The target was a TonB C-terminal domain-containing protein from Roseateles. Its site consisted mostly of loops, with a short stretch of strand, and offered prolines, valines and alanines alongside acidic side chains and exposed backbone. The binder was a nanobody. All structures and binding outcomes described here were computed, and none was measured.

Target sequence: MRFFELFMVMVLAGASSFTSAAPSKLEPGRCPVKPPPQLSDKRLPNGEFFMTARYLLKADGAIEQITVEGKGPESFRRAIADAIRAYECVPAAADQEIESEFRIRIS

Starting nanobody: QVQLVESGGGLVQAGDSLRLSCAASGRTDSLLGMGWFRQAPGKERERVASIIISRGITDYADSVKGRFTISRDNAKRTLYLQMNTLKPEDTAVYYCAANTREKRGYWGQGTQVTVSS

In silico complex, binder last:
């Protein structure tokens, strides 16, 4: 049995913007329910994988335009996207572009 | 399909308490989250407190922690904001907001809170 260690690192990667707003970090408390990514594949490579997710979090809590980038298995990117789709978020005053980093360690 | 009506605002002195109410009506069976927001003149609307209804998970802005309490009376479909130890910087129009599991959002009309020094 392989042990999965899933860490969510809330470190905002620096973004340069000349004409548009930079994506922001998910505010604490905006999405009180954040299911972790589910990694069920039994043949995962050992190592440490960093993934960057971007999505549009609408004022009403809908999540759209999810992209996940990073080196590693496509199943990791898919698991992160699926987890984000399952977030439960409270209302906000405006739509927000969110960038979140995920660190996956398989040992 | 969901209507939200705030009440309980008014003019008070610094240090006073107020309780805001938000009555929800219509198709409320799929409500997911509710919250209180405020907007002072010349500032952007900000979240003050929120709750995930089915889970009872609450969250507060740092500026109101320890002074404000969000709660809900499920039988009356009413959201409350108890505001204690009010300060002049709490002066704003306060809005109730809600969303549904189908990701539809609703806002009330707002109620004015004015705190004089």
């Amino acid at each position: 049995m392989r042990f999965f260690e899933l860490f969510m690192v809330m470190v905002l990667a620096g973004a340069s913007s000349f004409t548009s707003a930079a994506p922001s970090k998910l505010e604490p408390g905006r999405c009180p329910v954040k299911p972790p990514p589910q990694l069920s594949d039994k043949r995962l490579p050992n190592g440490e994988f960093f993934m960057t997710a971007r999505y549009l979090l609408k004022a009403d809590g809908a999540i759209e335009q999810i992209t996940v980038e990073g080196k590693g298995p496509e199943s990791f990117r898919r698991a992160i996207a699926d987890a984000i789709r399952a977030y439960e978020c409270v209302p906000a005053a405006a739509d927000q572009e969110i960038e979140s980093e995920f660190r996956i360690r398989i040992s | 399909q969901v209507q939200l009506v705030e009440s309980g605002g008014g003019l008070v002195q610094a240090g006073d308490s107020l309780r805001l109410s938000c009555a929800a009506s219509g198709r409320t069976d799929s409500l997911l989250g509710m919250g209180w927001f405020r907007q002072a003149p010349g500032k952007e609307r900000e979240r003050v407190a929120s709750i995930i209804i089915s889970r009872g998970i609450t969250d507060y802005a740092d500026s109101v922690k320890g002074r404000f309490t969000i709660s809900r009376d499920n039988a009356k479909r009413t959201l409350y904001l108890q505001m204690n130890t009010l300060k002049p910087e709490d002066t704003a129009v306060y809005y109730c907001a809600a969303n549904t599991r189908e990701k539809r959002g609703y806002w009330g009309q707002g109620t004015q809170v004015t705190v004089s020094s």

Residues are numbered sequentially along each chain, without an antibody numbering scheme. In the starting model, which was the first working design, CDR2 lay against target Gly29, Pro32, Val33 and Val90 and formed a salt bridge to Glu88, which CDR1 also touched. CDR3 met target Asp60 to Ala62, Cys89 and Pro91. The framework covered target Pro91 to Ala93, while its Arg47 paired with target Glu27 and hydrogen-bonded to the backbone of Pro28.

Leu32Tyr, in CDR1, was predicted to bind far more weakly. The leucine had packed against target Glu88, and with tyrosine the nanobody could not be placed reliably. The larger, rigid ring may have been hard to accommodate there.

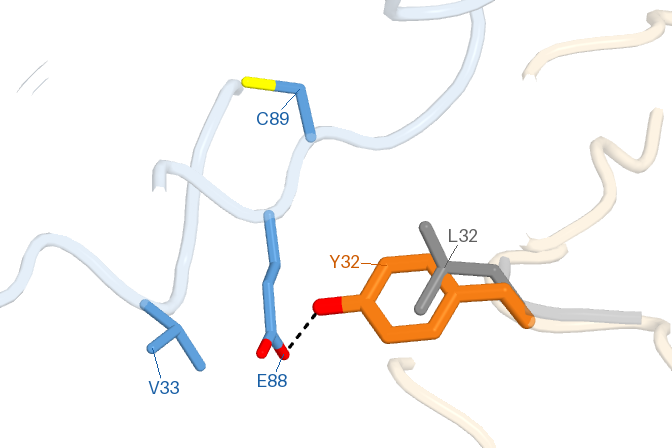
Leu32Tyr beside target Val33, Glu88 and Cys89, with the old side chain gray, the new one orange and target residues blue. In every panel, a dashed line is a polar contact in that particular model; only those that persist from model to model count as bonds in the text.

Gly33Met/Lys103Tyr/Gly105Lys ranked far lower than the working design. Binder Lys103 had rested on target Gly61 and Ala62, while the glycines at 33 and 105 had grazed target Pro91 and Asp60, respectively. No dependable complex emerged. Added bulk at any of the three positions could have been responsible.

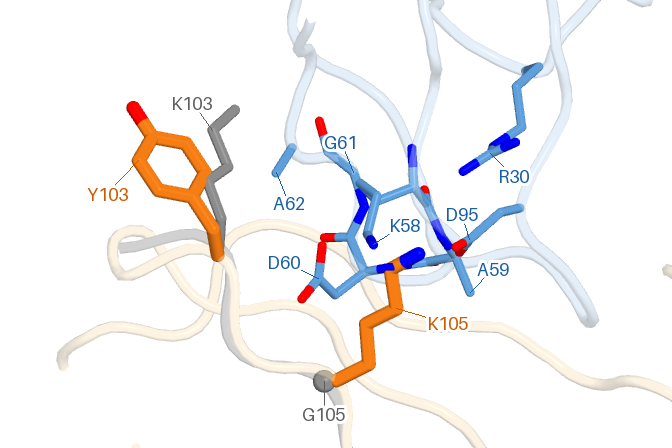
Lys103Tyr and Gly105Lys laid onto the earlier pose, near target Lys58 to Ala62.

With Arg55Lys/Asn99Leu/Arg104His, the modelled interface deteriorated severely, leaving the binding mode uncertain. Binder Arg55 had packed on target Val33 and formed the salt bridge with Glu88, whereas binder Arg104 had only brushed target Asp60. Binder Asn99 had hydrogen-bonded to the backbone of target Asp60 and Cys89. A leucine side chain cannot make such bonds, a plausible cause that this combination did not isolate.

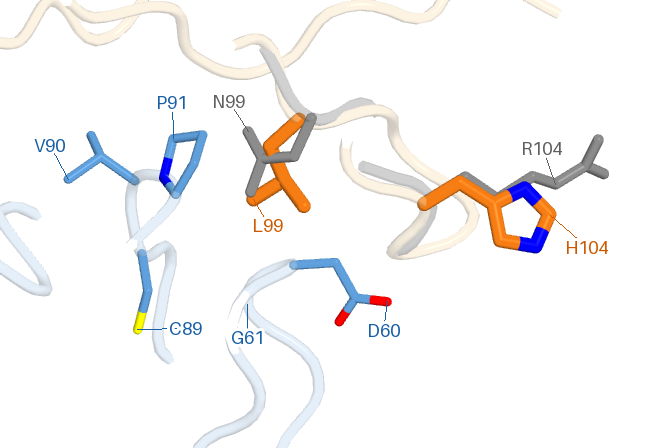
Asn99Leu and Arg104His overlaid on the earlier pose, with target Asp60, Gly61 and Cys89 to Pro91.

Ile51Lys, in CDR2, was predicted to be damaging. Both residues made only marginal contact with target Val90, so the contacts did not explain the decline. This position usually faces a nanobody's core, where a charge could unsettle the loop.

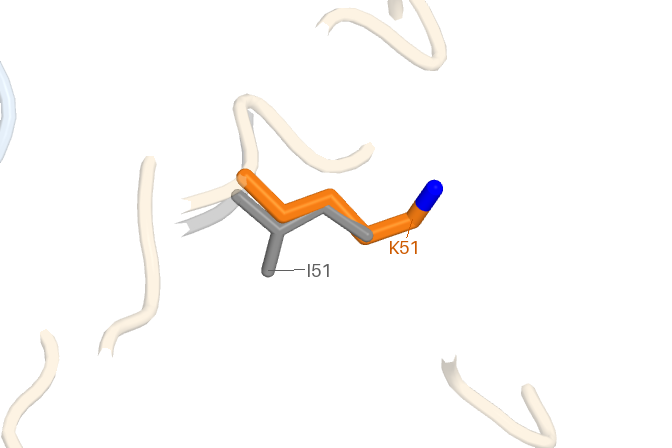
Ile51Lys, with no target residue close enough to be drawn.

Asp29Ser/Gly33Ala/Ser54Lys was predicted to bind more tightly and became the working design. Binder Gly33 had scarcely reached target Pro91, but alanine packed against target Val90, a suitable nonpolar partner for a methyl group. Binder positions 29 and 54 had no lasting target contact before or after. The alanine offered the most direct explanation, although the other mutations made the nanobody more positive and may have helped near an acidic site.

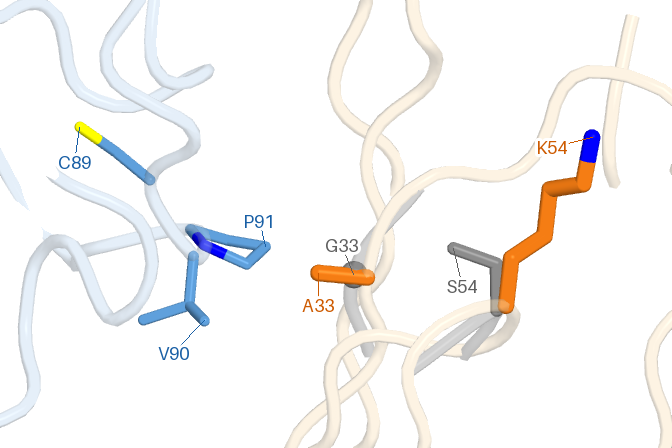
Gly33Ala and Ser54Lys, shown with target Cys89, Val90 and Pro91.

Asn99Gly, in CDR3, ranked far lower. It removed the side chain of a residue that had packed on target Pro91 and bonded to the backbone of Asp60 and Cys89, and the nanobody no longer had a well-defined placement. As a single mutation, it suggested that the asparagine was an anchor bridging these target loops, though glycine's flexibility may have added to the loss.

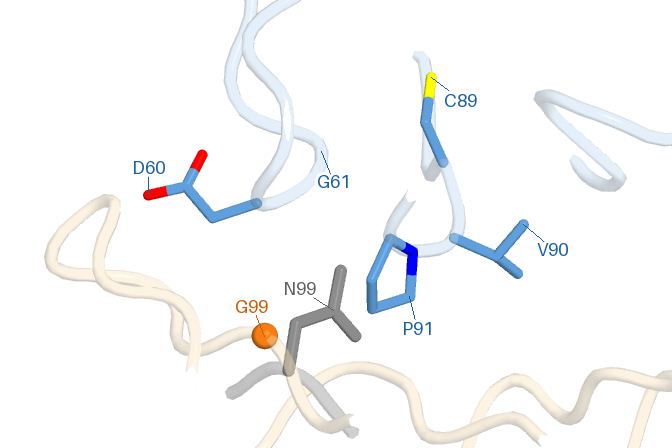
Asn99Gly among target Asp60, Gly61, Cys89, Val90 and Pro91.

Arg104Lys ranked higher and was carried forward. Lysine kept the positive charge and, like arginine, only skimmed target Asp60. The contacts gave no clear reason for the gain.

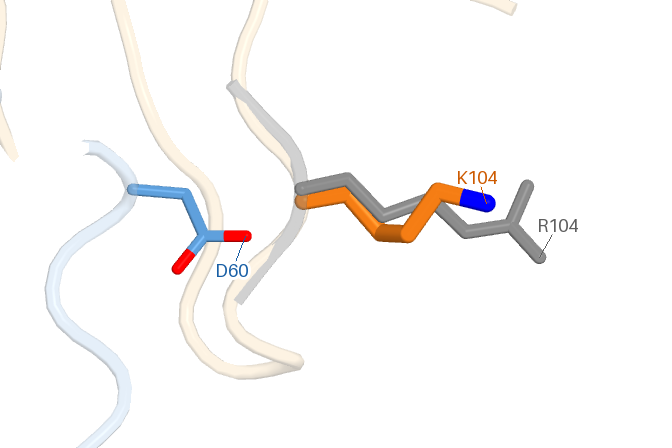
Arg104Lys next to target Asp60.

Ile52Leu/Arg55Met/Gly105Tyr was predicted to be severely damaging and yielded no trustworthy complex. Binder Ile52 had packed against target Pro32 and Val90, Arg55 had engaged target Val33 and Glu88, and Gly105 had sat at the edge of target Asp60. Methionine could not preserve the salt bridge, but altered branching at 52 or a large ring at 105 might have mattered as much.

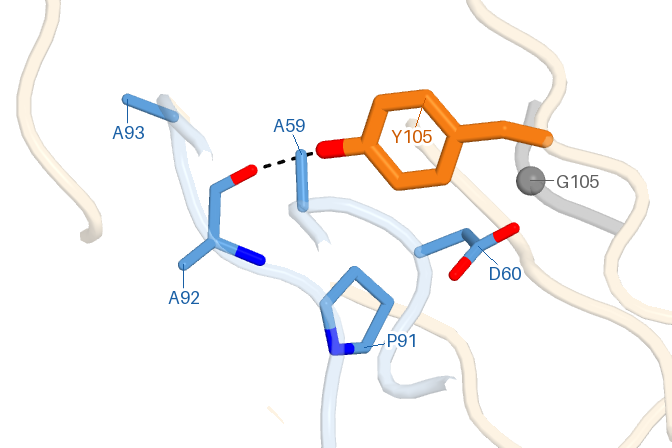
Gly105Tyr with target Ala59, Asp60 and Pro91 to Ala93.

After Ser50Asn, predicted binding was much weaker. Asparagine still packed on target Val90, as serine had, so no lost contact accounted for the result. A larger polar group may have been costly to bury against the valine.

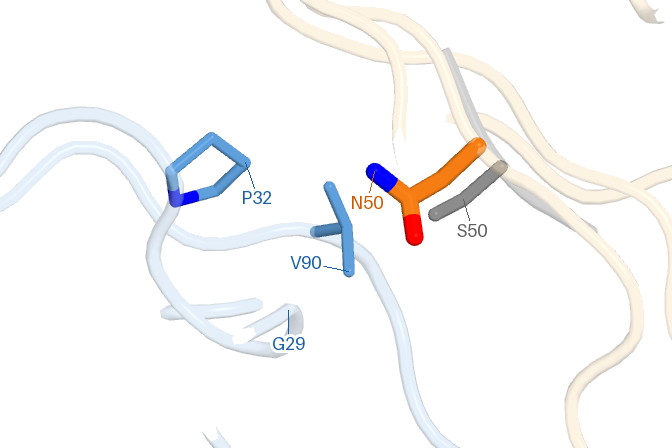
Ser50Asn near target Gly29, Pro32 and Val90.

Ile57Pro/Asp59Asn/Lys103Arg ranked far below the working design. Proline gave up most of the isoleucine's packing on target Pro32, while binder Asn59 stayed against target Gly29. Binder Arg103 kept the lysine's contact with target Ala62 and added hydrogen bonds to the backbone of Gly61 and Arg85. Those bonds did not rescue the design, perhaps because proline both reduced packing and distorted the CDR2 backbone.

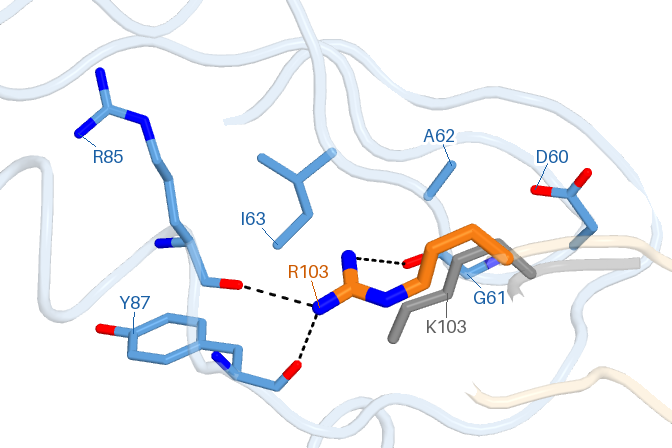
Lys103Arg with target Asp60 to Ile63, Arg85 and Tyr87.

Ala33Val/Lys103Leu/Gly105Ile made the modelled interface deteriorate sharply, and no reliable arrangement was found. Previously, binder Ala33 had packed on target Val90 and Lys103 on target Ala62, with Gly105 just reaching target Asp60. The branched replacements may have crowded the interface, and a positive charge was lost too, but these effects could not be separated.

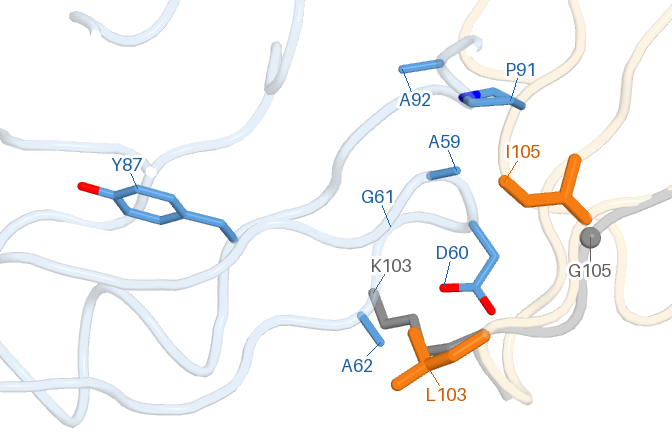
Lys103Leu and Gly105Ile superimposed on the earlier pose, near target Ala59 to Ala62, Tyr87 and Pro91.

Met34Glu was predicted to be tolerated, ranking about level with the working design, and was not kept. Neither residue held a steady contact with the target. Binder Asn99 gained packing on target Asp60, without an overall benefit.

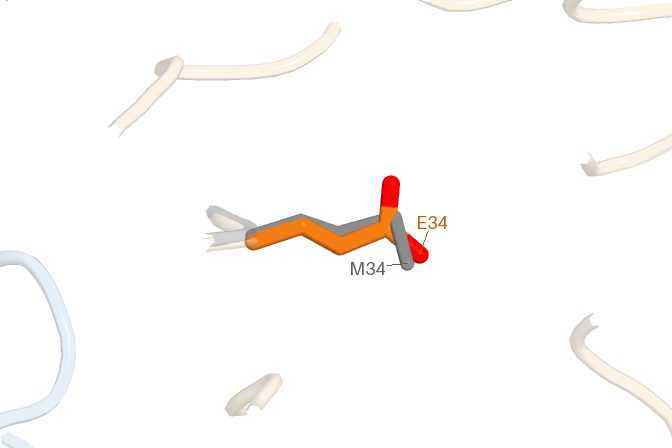
Met34Glu, with no target residue near enough to appear.

Glu102Ser left the ranking essentially unchanged and was not adopted. This CDR3 position made no persistent target contact with either side chain, consistent with its charge mattering little here.

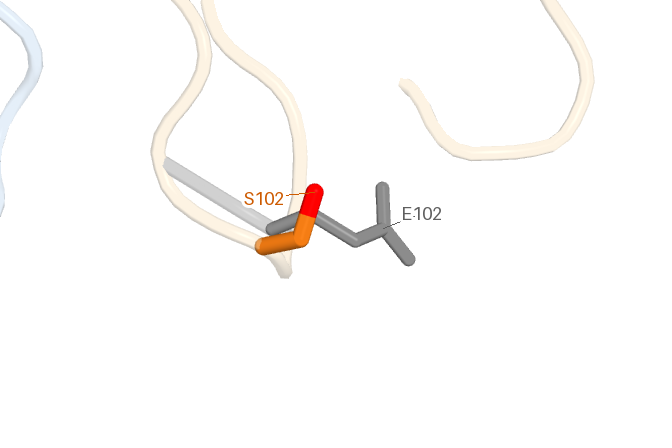
Glu102Ser, with no target residue within drawing range.

Arg55Phe/Ile57Trp/Asp59Tyr was predicted to bind far more weakly, with no convincing placement on the target. The original CDR2 residues had covered target Val33, Pro32 and Gly29, respectively. The aromatic replacements removed the charge that paired with target Glu88 and probably added more bulk than this close-fitting surface could accept.

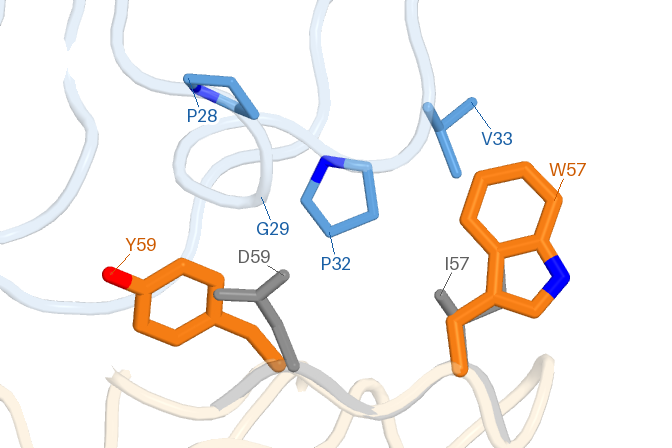
Asp59Tyr and Ile57Trp laid onto the earlier pose, beside target Pro28, Gly29, Pro32 and Val33.

For Ile57Val/Ala97Gln/Ala98Leu, the ranking fell steeply and the bound geometry was unresolved. Binder Ile57 had packed on target Pro32. Binder Ala97 had lain against target Pro91, which binder Ala98 touched only faintly. Enlarging the alanines may have obstructed the space for that proline or disturbed the base of CDR3, though the shorter valine could also have contributed.

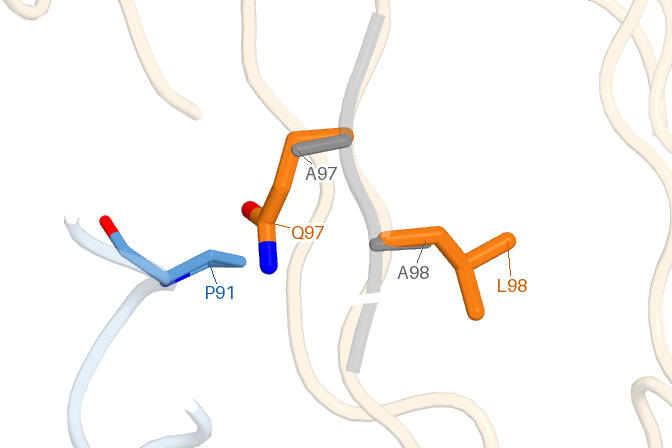
Ala97Gln and Ala98Leu overlaid on the earlier pose, with target Pro91.

Leu32Phe was predicted to be strongly damaging. The ring retained packing on target Glu88 and reached Cys89, and binder Phe37 gained contact with target Ala93. However, binder Arg55, Ile57 and Ala97 lost their packing on target Val33, Pro32 and Pro91, respectively. Together with the tyrosine result, this suggested that an aromatic ring here disturbed how the whole nanobody sat, outweighing any local gain.

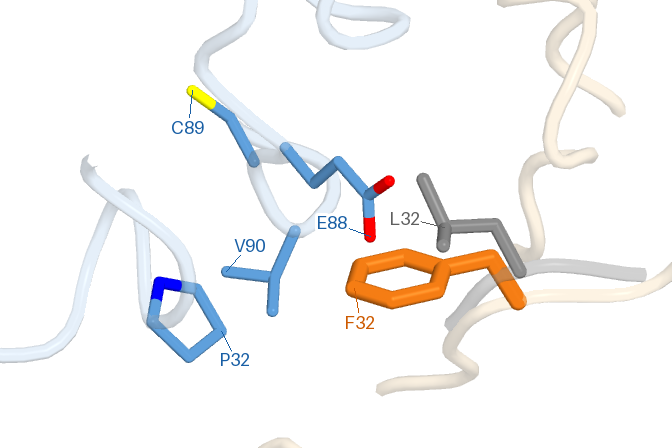
Leu32Phe near target Pro32, Glu88, Cys89 and Val90.

Lys103Asp ranked much lower, although aspartate still packed on target Ala62 as lysine had. The mutation put a negative charge near target Asp60, so repulsion was a reasonable inference. Positive charge here was no guarantee, since the earlier design containing Arg103 had also fared poorly.

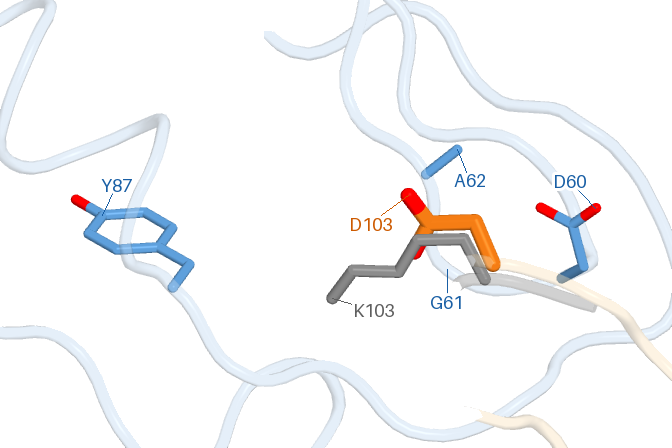
Lys103Asp beside target Asp60, Gly61, Ala62 and Tyr87.

With Leu31Ile/Arg101Tyr/Gly105Leu, the modelled interface improved, and all three mutations entered the working design. Where glycine had hardly met target Asp60, binder Leu105 packed on target Ala59, Asp60 and Pro91. Binder Asn99 also gained packing on target Asp60, and Lys103 on target Gly61. Binder positions 31 and 101 remained without stable target contacts, so leucine filling a partly nonpolar gap was the likeliest explanation, though it was never tested alone. Lysine, tyrosine and isoleucine at 105 had appeared in much poorer designs, where either their own shapes or the accompanying mutations could have been at fault.

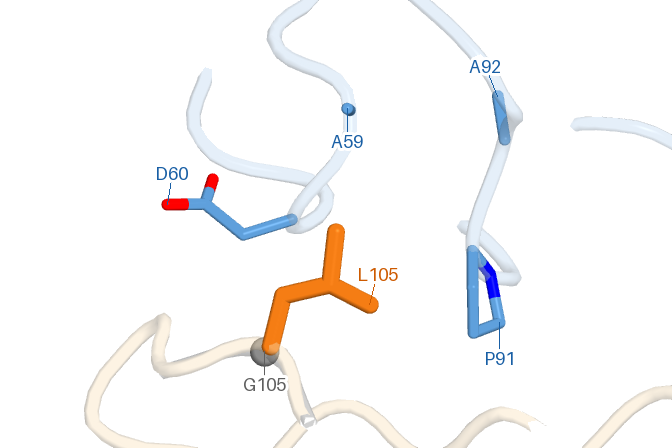
Gly105Leu with target Ala59, Asp60, Pro91 and Ala92.

Ser50Asp/Ile52Leu/Asp59Glu was predicted to bind more weakly and was set aside. Binder Asp50 stayed on target Val90 and Glu59 on target Gly29, but Leu52 lost target Val90 while keeping Pro32. Elsewhere, binder Arg47, Ala97 and Trp107 lost packing on target Val90, Pro91 and Ala93, respectively, although binder Phe37 picked up Ala93. A charge against valine and altered branching nearby may together have loosened the fit along this loop.

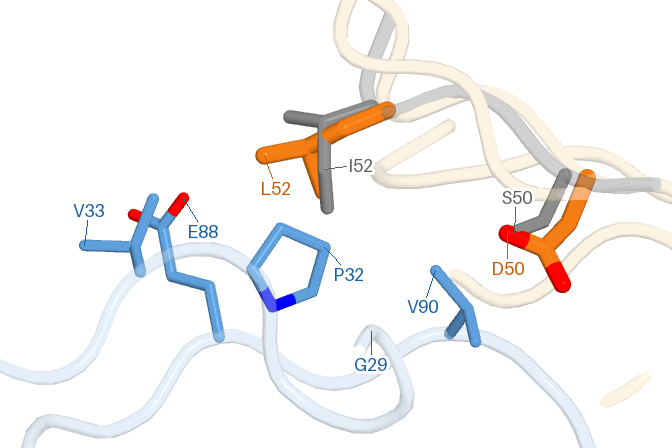
Ile52Leu and Ser50Asp with target Gly29, Pro32, Val33, Glu88 and Val90.

The best design overall carried Asp29Ser/Leu31Ile/Gly33Ala/Ser54Lys/Arg101Tyr/Arg104Lys/Gly105Leu. It ranked far higher than the starting nanobody, and its interface was predicted with confidence.

Its sequence: QVQLVESGGGLVQAGDSLRLSCAASGRTSSILAMGWFRQAPGKERERVASIIIKRGITDYADSVKGRFTISRDNAKRTLYLQMNTLKPEDTAVYYCAANTYEKKLYWGQGTQVTVSS

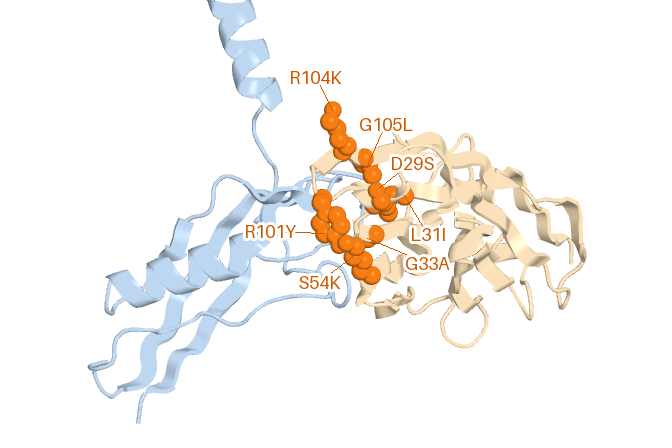
The whole final complex, with the target pale blue, the binder pale orange and side chains that differ from the start as orange spheres.

The predictions favored a binder that fitted closely around target Val90 to Ala93. Binder Ala33, Ser50 and Ala97 supplied small side chains there, and Ile52, Phe37, Arg45 and Trp107 added packing. Binder Arg47 ended up against target Val90, its initial salt bridge absent. Nearby, the aliphatic Ile52 and Ile57 of CDR2 covered target Pro32, and binder Leu32 lay against target Glu88. The favored polar features were binder Asn99 for bonding to target backbone, Arg55 opposite target Glu88, and lysines at 103 and 104 near target Asp60. Leucine at binder 105 extended the packing between target Ala59 and Pro91. Single mutations supported the choices at binder 32, 50, 99, 103 and 104, whereas the evidence at 33, 52, 55, 57, 97 and 105 came only from combinations.

The predictions disfavored an aromatic ring at binder 32, a larger polar residue at 50, lysine at 51, loss of the asparagine at 99 and a negative charge at 103. Less directly, they argued against proline or several aromatics along the CDR2 contact surface, and against bulk at binder 33, 97 and 98. Overall, they favored modest aliphatic additions where a glycine left room, with the backbone hydrogen bonds and the salt bridge to target Glu88 preserved.